Designing a minibinder against a WWE domain-containing protein from Cunninghamellaceae

Target sequence: MANNAEWVYAMGSSWNRYDSSTIKQIEYLWMRNASGWIKSKSFHSDFIYIDTNDLSMTYGSYTYVIARRCA

Starting binder: MSEREEVEEAVREFERILKENRGKTRSPEADRRFVAQHAEAMSGLPPEAYVDLIGSLIELGRYDAAEVFLELLKEKLRQ

Backbone model:
Amino acid sequence: MANNAEWVYAMGSSWNRYDSSTIKQIEYLWMRNASGWIKSKSFHSDFIYIDTNDLSMTYGSYTYVIARRCA
Amino acid sequence: MSEREEVEEAVREFERILKENRGKTRSPEADRRFVAQHAEAMSGLPPEAYVDLIGSLIELGRYDAAEVFLELLKEKLRQ
């Protein structure tokens, strides 16, 4: 079922881990091969657009690569 | 096993998988766009980050994109 999967985004010169609530939301989209707007504590409770099929997050005018990491 | 050795082992496994799936990527255009959009952002990250991305791309069937980042990872390891 859901394992210890984490989600990360590339910002600066590092992978940055999302908070646990956001990880759960992204994992839900991933399991459905879906995309959508989610509200994320990691982004000041703003909406971010997550496309798990394109491995991308859009926030503001920028798009960032994301990845799934199994722990 | 060292972190470097784990990455090198992942490279060998990815090479095997991508050889088996040559020509089977879902959308070559989407893969090229993905690489063009994100290669620079990834260039500053360590090799382990590439392993995570390549694995995710393979799970999605994004084999052309995975192959490009695998070549970039191999180049990074030679430095």

All structures here are computed rather than measured, as is every verdict on whether a change strengthens, weakens or maintains binding.

Round 1 makes Arg26Lys and Asp52Ser in the starting binder, and the variant ranks far worse. It has no reliably modelled complex. Arg26, in a loop, only grazes target Asn53, but Asp52, on helix 3, hydrogen-bonds to target Trp15 and forms a salt bridge with target Arg69. Serine is shorter and uncharged, making this the likelier cause. The start remains the running best.

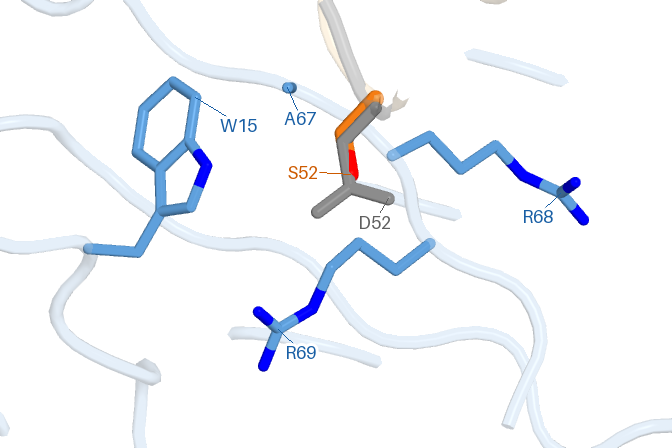
Asp52Ser near target Trp15 and Arg69, with the old side chain gray, the new one orange and target residues blue. These views use one predicted model apiece and draw its polar contacts as dashes; the text follows the consensus of the predictions, so the two can differ.

Round 2 tries Gln37Tyr and Leu60Ser, which also rank far worse and are dropped. The binder cannot be placed with confidence. Gln37, on helix 2, hardly reaches target Thr63, whereas Leu60, on helix 3, rests against target Trp30, Asn53 and Leu55. A small polar serine would probably leave that largely hydrophobic patch uncovered.

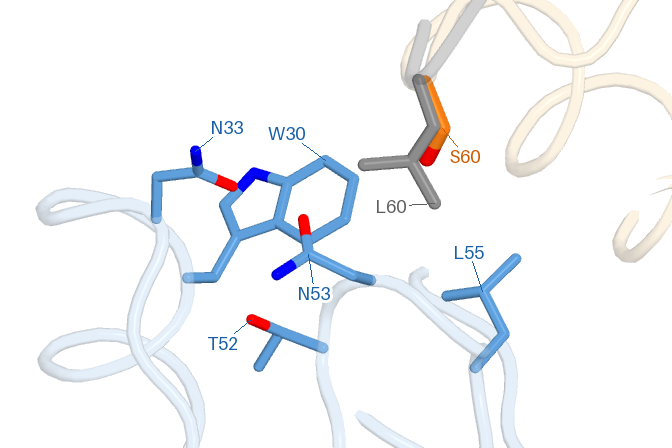
Leu60Ser near target Trp30, Asn53 and Leu55.

Round 3 pairs Leu45Val with Ser56Thr. The design ranks better and becomes the running best. In the loop before helix 3, Val45 keeps target Ser13 but gives up Ser14 and Trp15. On that helix, Thr56 retains serine's contact with target Leu55 and hydrogen bond to the target Arg68 backbone, and also reaches target Trp30. Its extra methyl may help, though neither change is tested alone. Binder Glu59 gains a salt bridge with target Arg68, while binder Arg62 loses one with target Asp54.

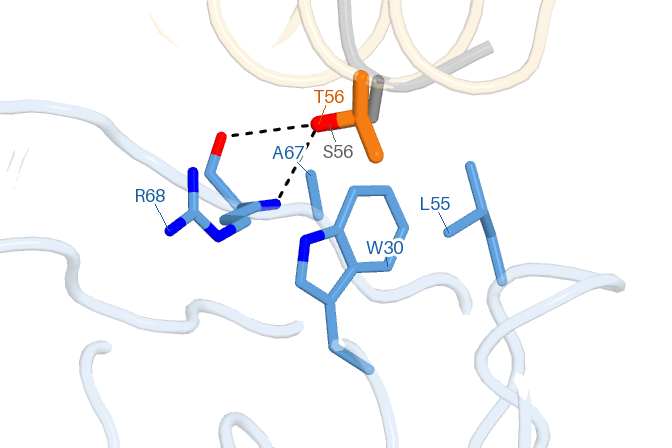
Ser56Thr among target Trp30, Leu55 and Arg68.

With Val45Ala and Asp52Ser, round 4 ranks far worse and is discarded. No dependable binding arrangement emerges. Val45 touches only target Ser13, so the larger loss is probably Asp52's hold on target Trp15 and Arg69. Serine here has now accompanied the same result with two different partner changes.

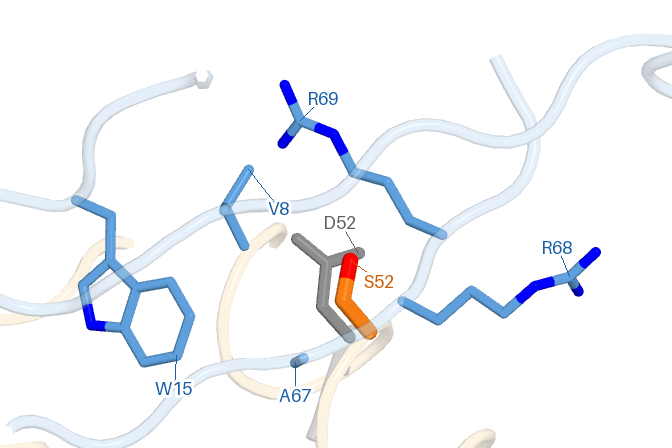
Asp52Ser beside target Trp15 and Arg69.

Round 5 changes the loop with Gly44Ser and Val45His, and ranks far worse than the running best, which stands. Ser44 brushes target Gly12 as well as Ser13, His45 adds target Ser14, and binder Arg62 recovers its salt bridge with target Asp54. These gains do not explain the drop.

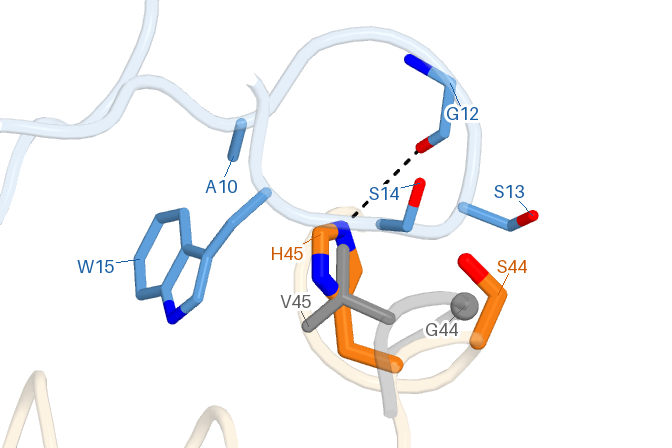
Gly44Ser and Val45His along target Gly12, Ser13 and Ser14.

Gln37Tyr and Val45Leu, in round 6, rank far worse and are not kept. Where Gln37 skims target Asp54, Tyr37 lies against target Thr63 and hydrogen-bonds to it. Leu45 regains target Ser14 and Trp15, and the binder's Arg62 salt bridge returns. Again the interface looks richer, and the contacts leave the result unexplained.

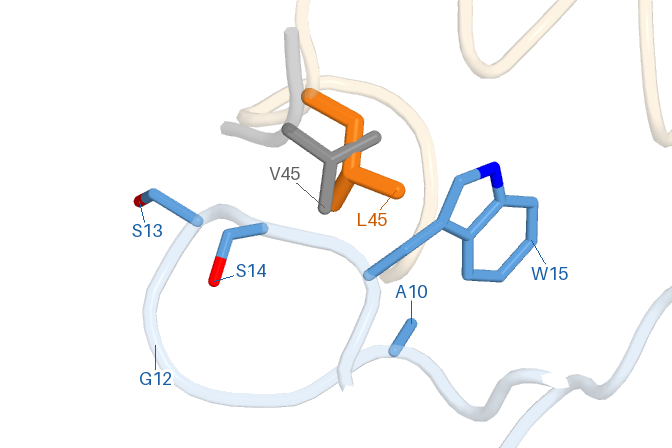
Val45Leu beside target Ser13, Ser14 and Trp15.

Round 7 introduces Glu59Trp and Leu60Tyr. The variant ranks far worse, has no trustworthy docked structure, and is set aside. Both original helix 3 residues touch target Trp30, with Glu59 also pairing with target Arg68 and Leu60 covering target Leu55. Two neighbouring aromatic side chains may be too bulky for this surface.

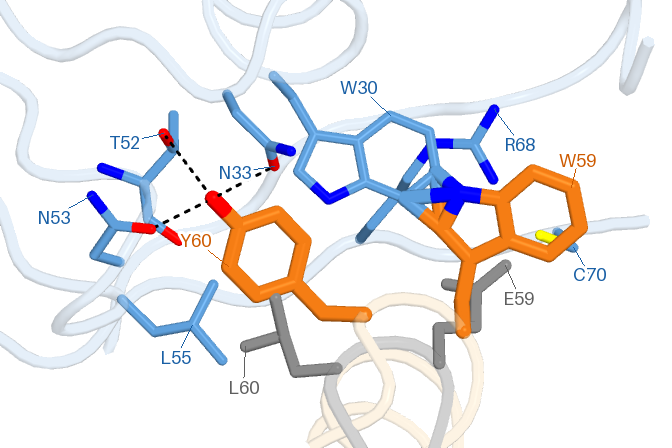
Glu59Trp and Leu60Tyr near target Trp30, Leu55 and Arg68.

Round 8 brings Gln37Lys and Val45Gln, which rank better and are carried forward. Lys37 turns a glancing contact with target Asp54 into a salt bridge. Gln45 trades valine's contact with target Ser13 for hydrogen bonds to the backbone of target Gly12 and Ser14, and leans on target Trp15. A positive charge suits the aspartate, and a flexible amide suits exposed backbone, so either or both could account for the gain.

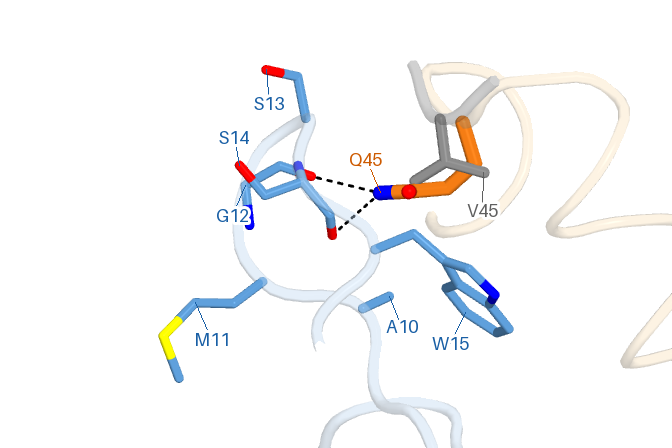
Val45Gln beside target Gly12, Ser14 and Trp15.

In round 9, Ala49Gly and Glu59Pro leave the ranking about level, and the running best is unchanged. Both sit on helix 3. Gly49 loses most of alanine's contact with target Trp15, and Pro59 stays against target Trp30 without the salt bridge to target Arg68. Binder Gln45 also loses its hydrogen bond to target Ser14. The salt bridge seems dispensable, although new helix 3 contacts with target Val8, Ala67 and Arg68 may compensate.

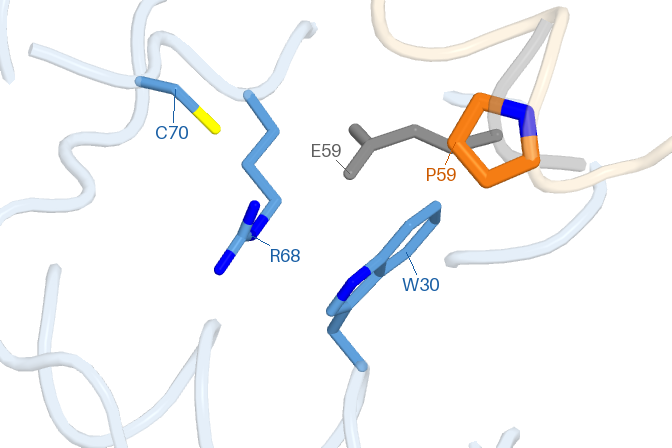
Glu59Pro near target Trp30 and Arg68.

Round 10 combines Phe34Leu with Gly44Pro and ranks better, giving a new running best. On helix 2, Leu34 keeps target Asp54 but releases target Leu55. Pro44 settles against target Ser13, which glycine scarcely meets. Binder His38 gains a hydrogen bond to the target Leu55 backbone and contact with target Ser56, and binder Leu53 picks up target Val65. The smaller leucine may let helix 2 seat more closely, and proline may stiffen the loop, but their effects cannot be separated.

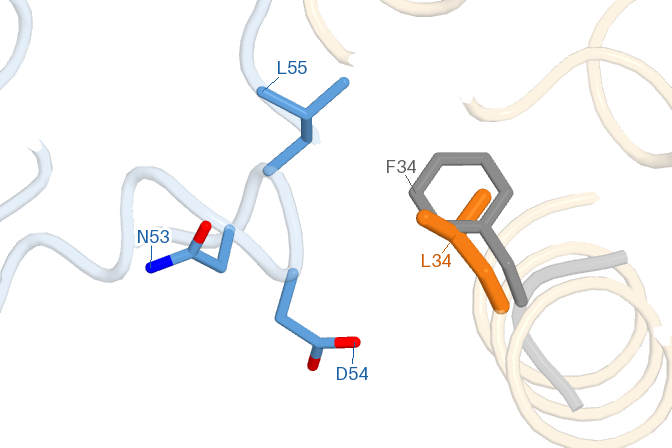
Phe34Leu beside target Asp54 and Leu55.

Round 11 makes His38Thr and Gln45His, ranks far worse and is not adopted. Thr38 still touches target Val65 but loses target Ser56 and histidine's hydrogen bonds to the backbone of target Asp54 and Leu55, probably for lack of reach. His45 keeps backbone hydrogen bonds to target Gly12 and Ser14 and adds target Ala10, yet loses target Trp15. Binder Leu53 also comes away from target Val65 and Ala67.

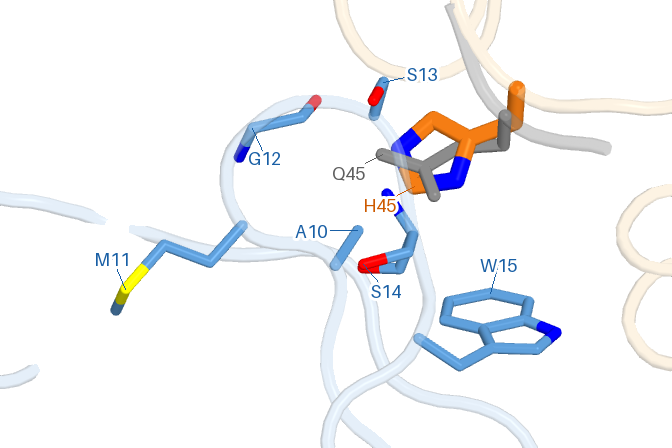
Gln45His along target Ala10, Gly12, Ser14 and Trp15.

Asp52His and Leu57Met follow in round 12. They rank far worse, so the running best holds. His52 still touches target Arg69, but the salt bridge and the hydrogen bond to target Trp15 are gone. As with serine, losing the carboxylate is a plausible cause. Met57, also on helix 3, only skirts the target Leu55 that leucine covers, and may share the blame.

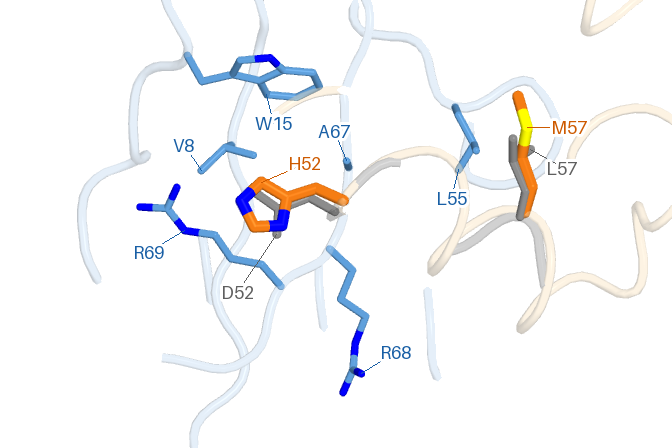
Asp52His and Leu57Met near target Trp15, Leu55 and Arg69.

Round 13 tests Leu57Trp and Leu60Glu, and the pair ranks far worse and is dropped. The model cannot settle on a placement. Both leucines lie against target Leu55, and Leu60 also meets target Trp30. Tryptophan may crowd this patch, while glutamate would bring a charge onto a nonpolar surface.

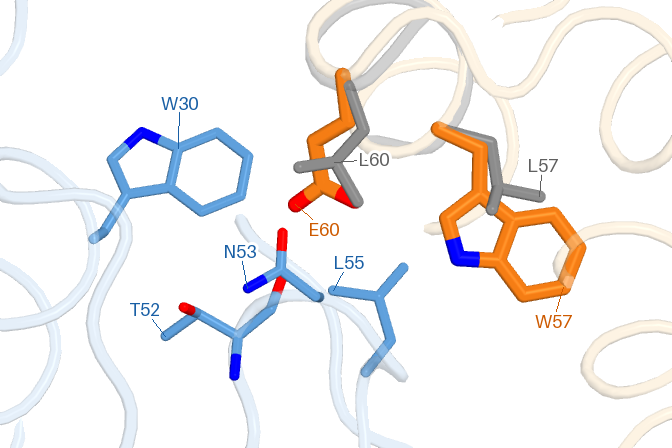
Leu57Trp and Leu60Glu near target Trp30 and Leu55, with the variant overlaid on the earlier design's pose.

For round 14 the changes are Thr56Asp and Leu57Phe, which rank far worse and are left behind. Asp56 keeps the hydrogen bond to the target Arg68 backbone but loses target Trp30, and puts a charge beside target Leu55, which is probably costly. Phe57 touches target Leu55 as leucine does. Elsewhere, binder Asp52 loses its salt bridge and binder Gln45 leaves target Trp15, suggesting a wider shift.

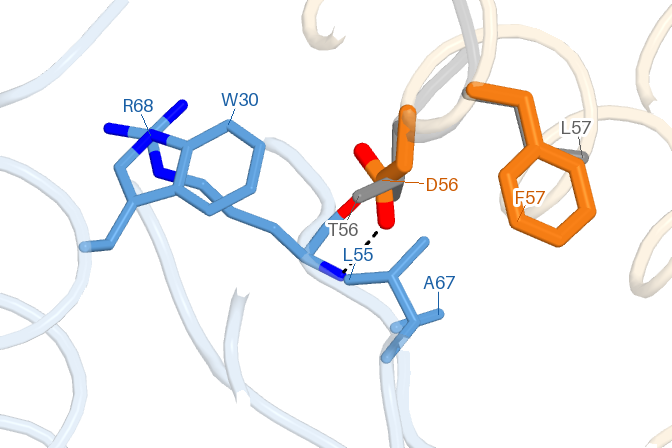
Thr56Asp and Leu57Phe among target Trp30, Leu55 and Arg68.

Round 15, with Leu53Trp and Arg62Leu, ranks far worse and is not retained. Its modelled complex is too uncertain to read. Leu53, on helix 3, fits against target Val65 and Ala67, where an indole may not have room. Leucine at loop position 62 also cannot make the side-chain hydrogen bond that arginine can offer the target Asn53 backbone.

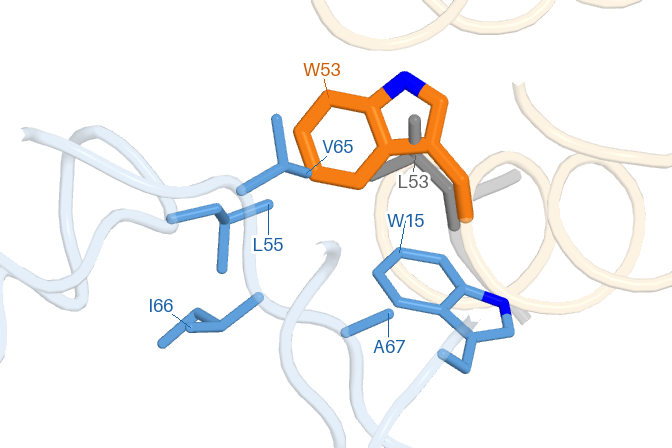
Leu53Trp near target Val65 and Ala67.

Round 16 makes Leu53Met and Leu60Ala. The variant ranks worse, and the running best stays. Met53 keeps target Val65 but loses Ala67. Ala60 loses target Leu55 and only grazes target Trp30, from which binder Glu59 also withdraws. Thinner hydrophobic coverage is the likely reason.

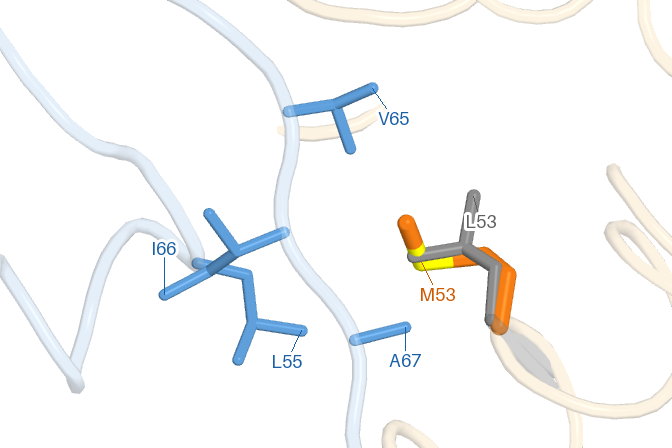
Leu53Met beside target Val65 and Ala67.

The best design overall comes from round 10. It carries Phe34Leu, Gln37Lys, Gly44Pro, Leu45Gln and Ser56Thr, ranks far better than the start, and has a confidently predicted interface.

Final binder: MSEREEVEEAVREFERILKENRGKTRSPEADRRLVAKHAEAMSPQPPEAYVDLIGTLIELGRYDAAEVFLELLKEKLRQ

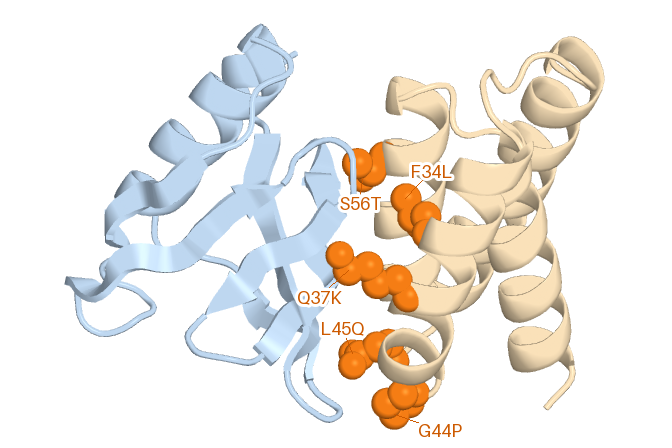
The whole final complex, with the target pale blue, the binder pale orange and side chains that differ from the start as orange spheres.

The predictions favor a binder that covers target Trp30, Leu55, Val65 and Ala67 with medium-sized nonpolar side chains: leucines at binder positions 53, 57 and 60, and a threonine at 56 that also hydrogen-bonds to the target Arg68 backbone. Around target Trp15 and Arg69 they favor binder Asp52, with binder Met42 and Ala49 also lying against the tryptophan. The target loop from Gly12 to Ser14 is best met by binder Pro44 and a backbone-bonding Gln45. Near target Asp54, the preferred set is binder Leu34, a positive Lys37 and a His38 that reaches the target backbone.

Changes always came in pairs, so the lessons for single positions are inferences. The predictions argue against removing the acid at binder position 52, putting aromatics at 53, 57 or 60, adding negative charge at 56 or 60, and shrinking 38 or 60. Tyrosine at 37 and histidine at 45 appear only in variants that rank far worse, sometimes despite added contacts, while the salt bridges of binder Glu59 and Arg62 appear optional.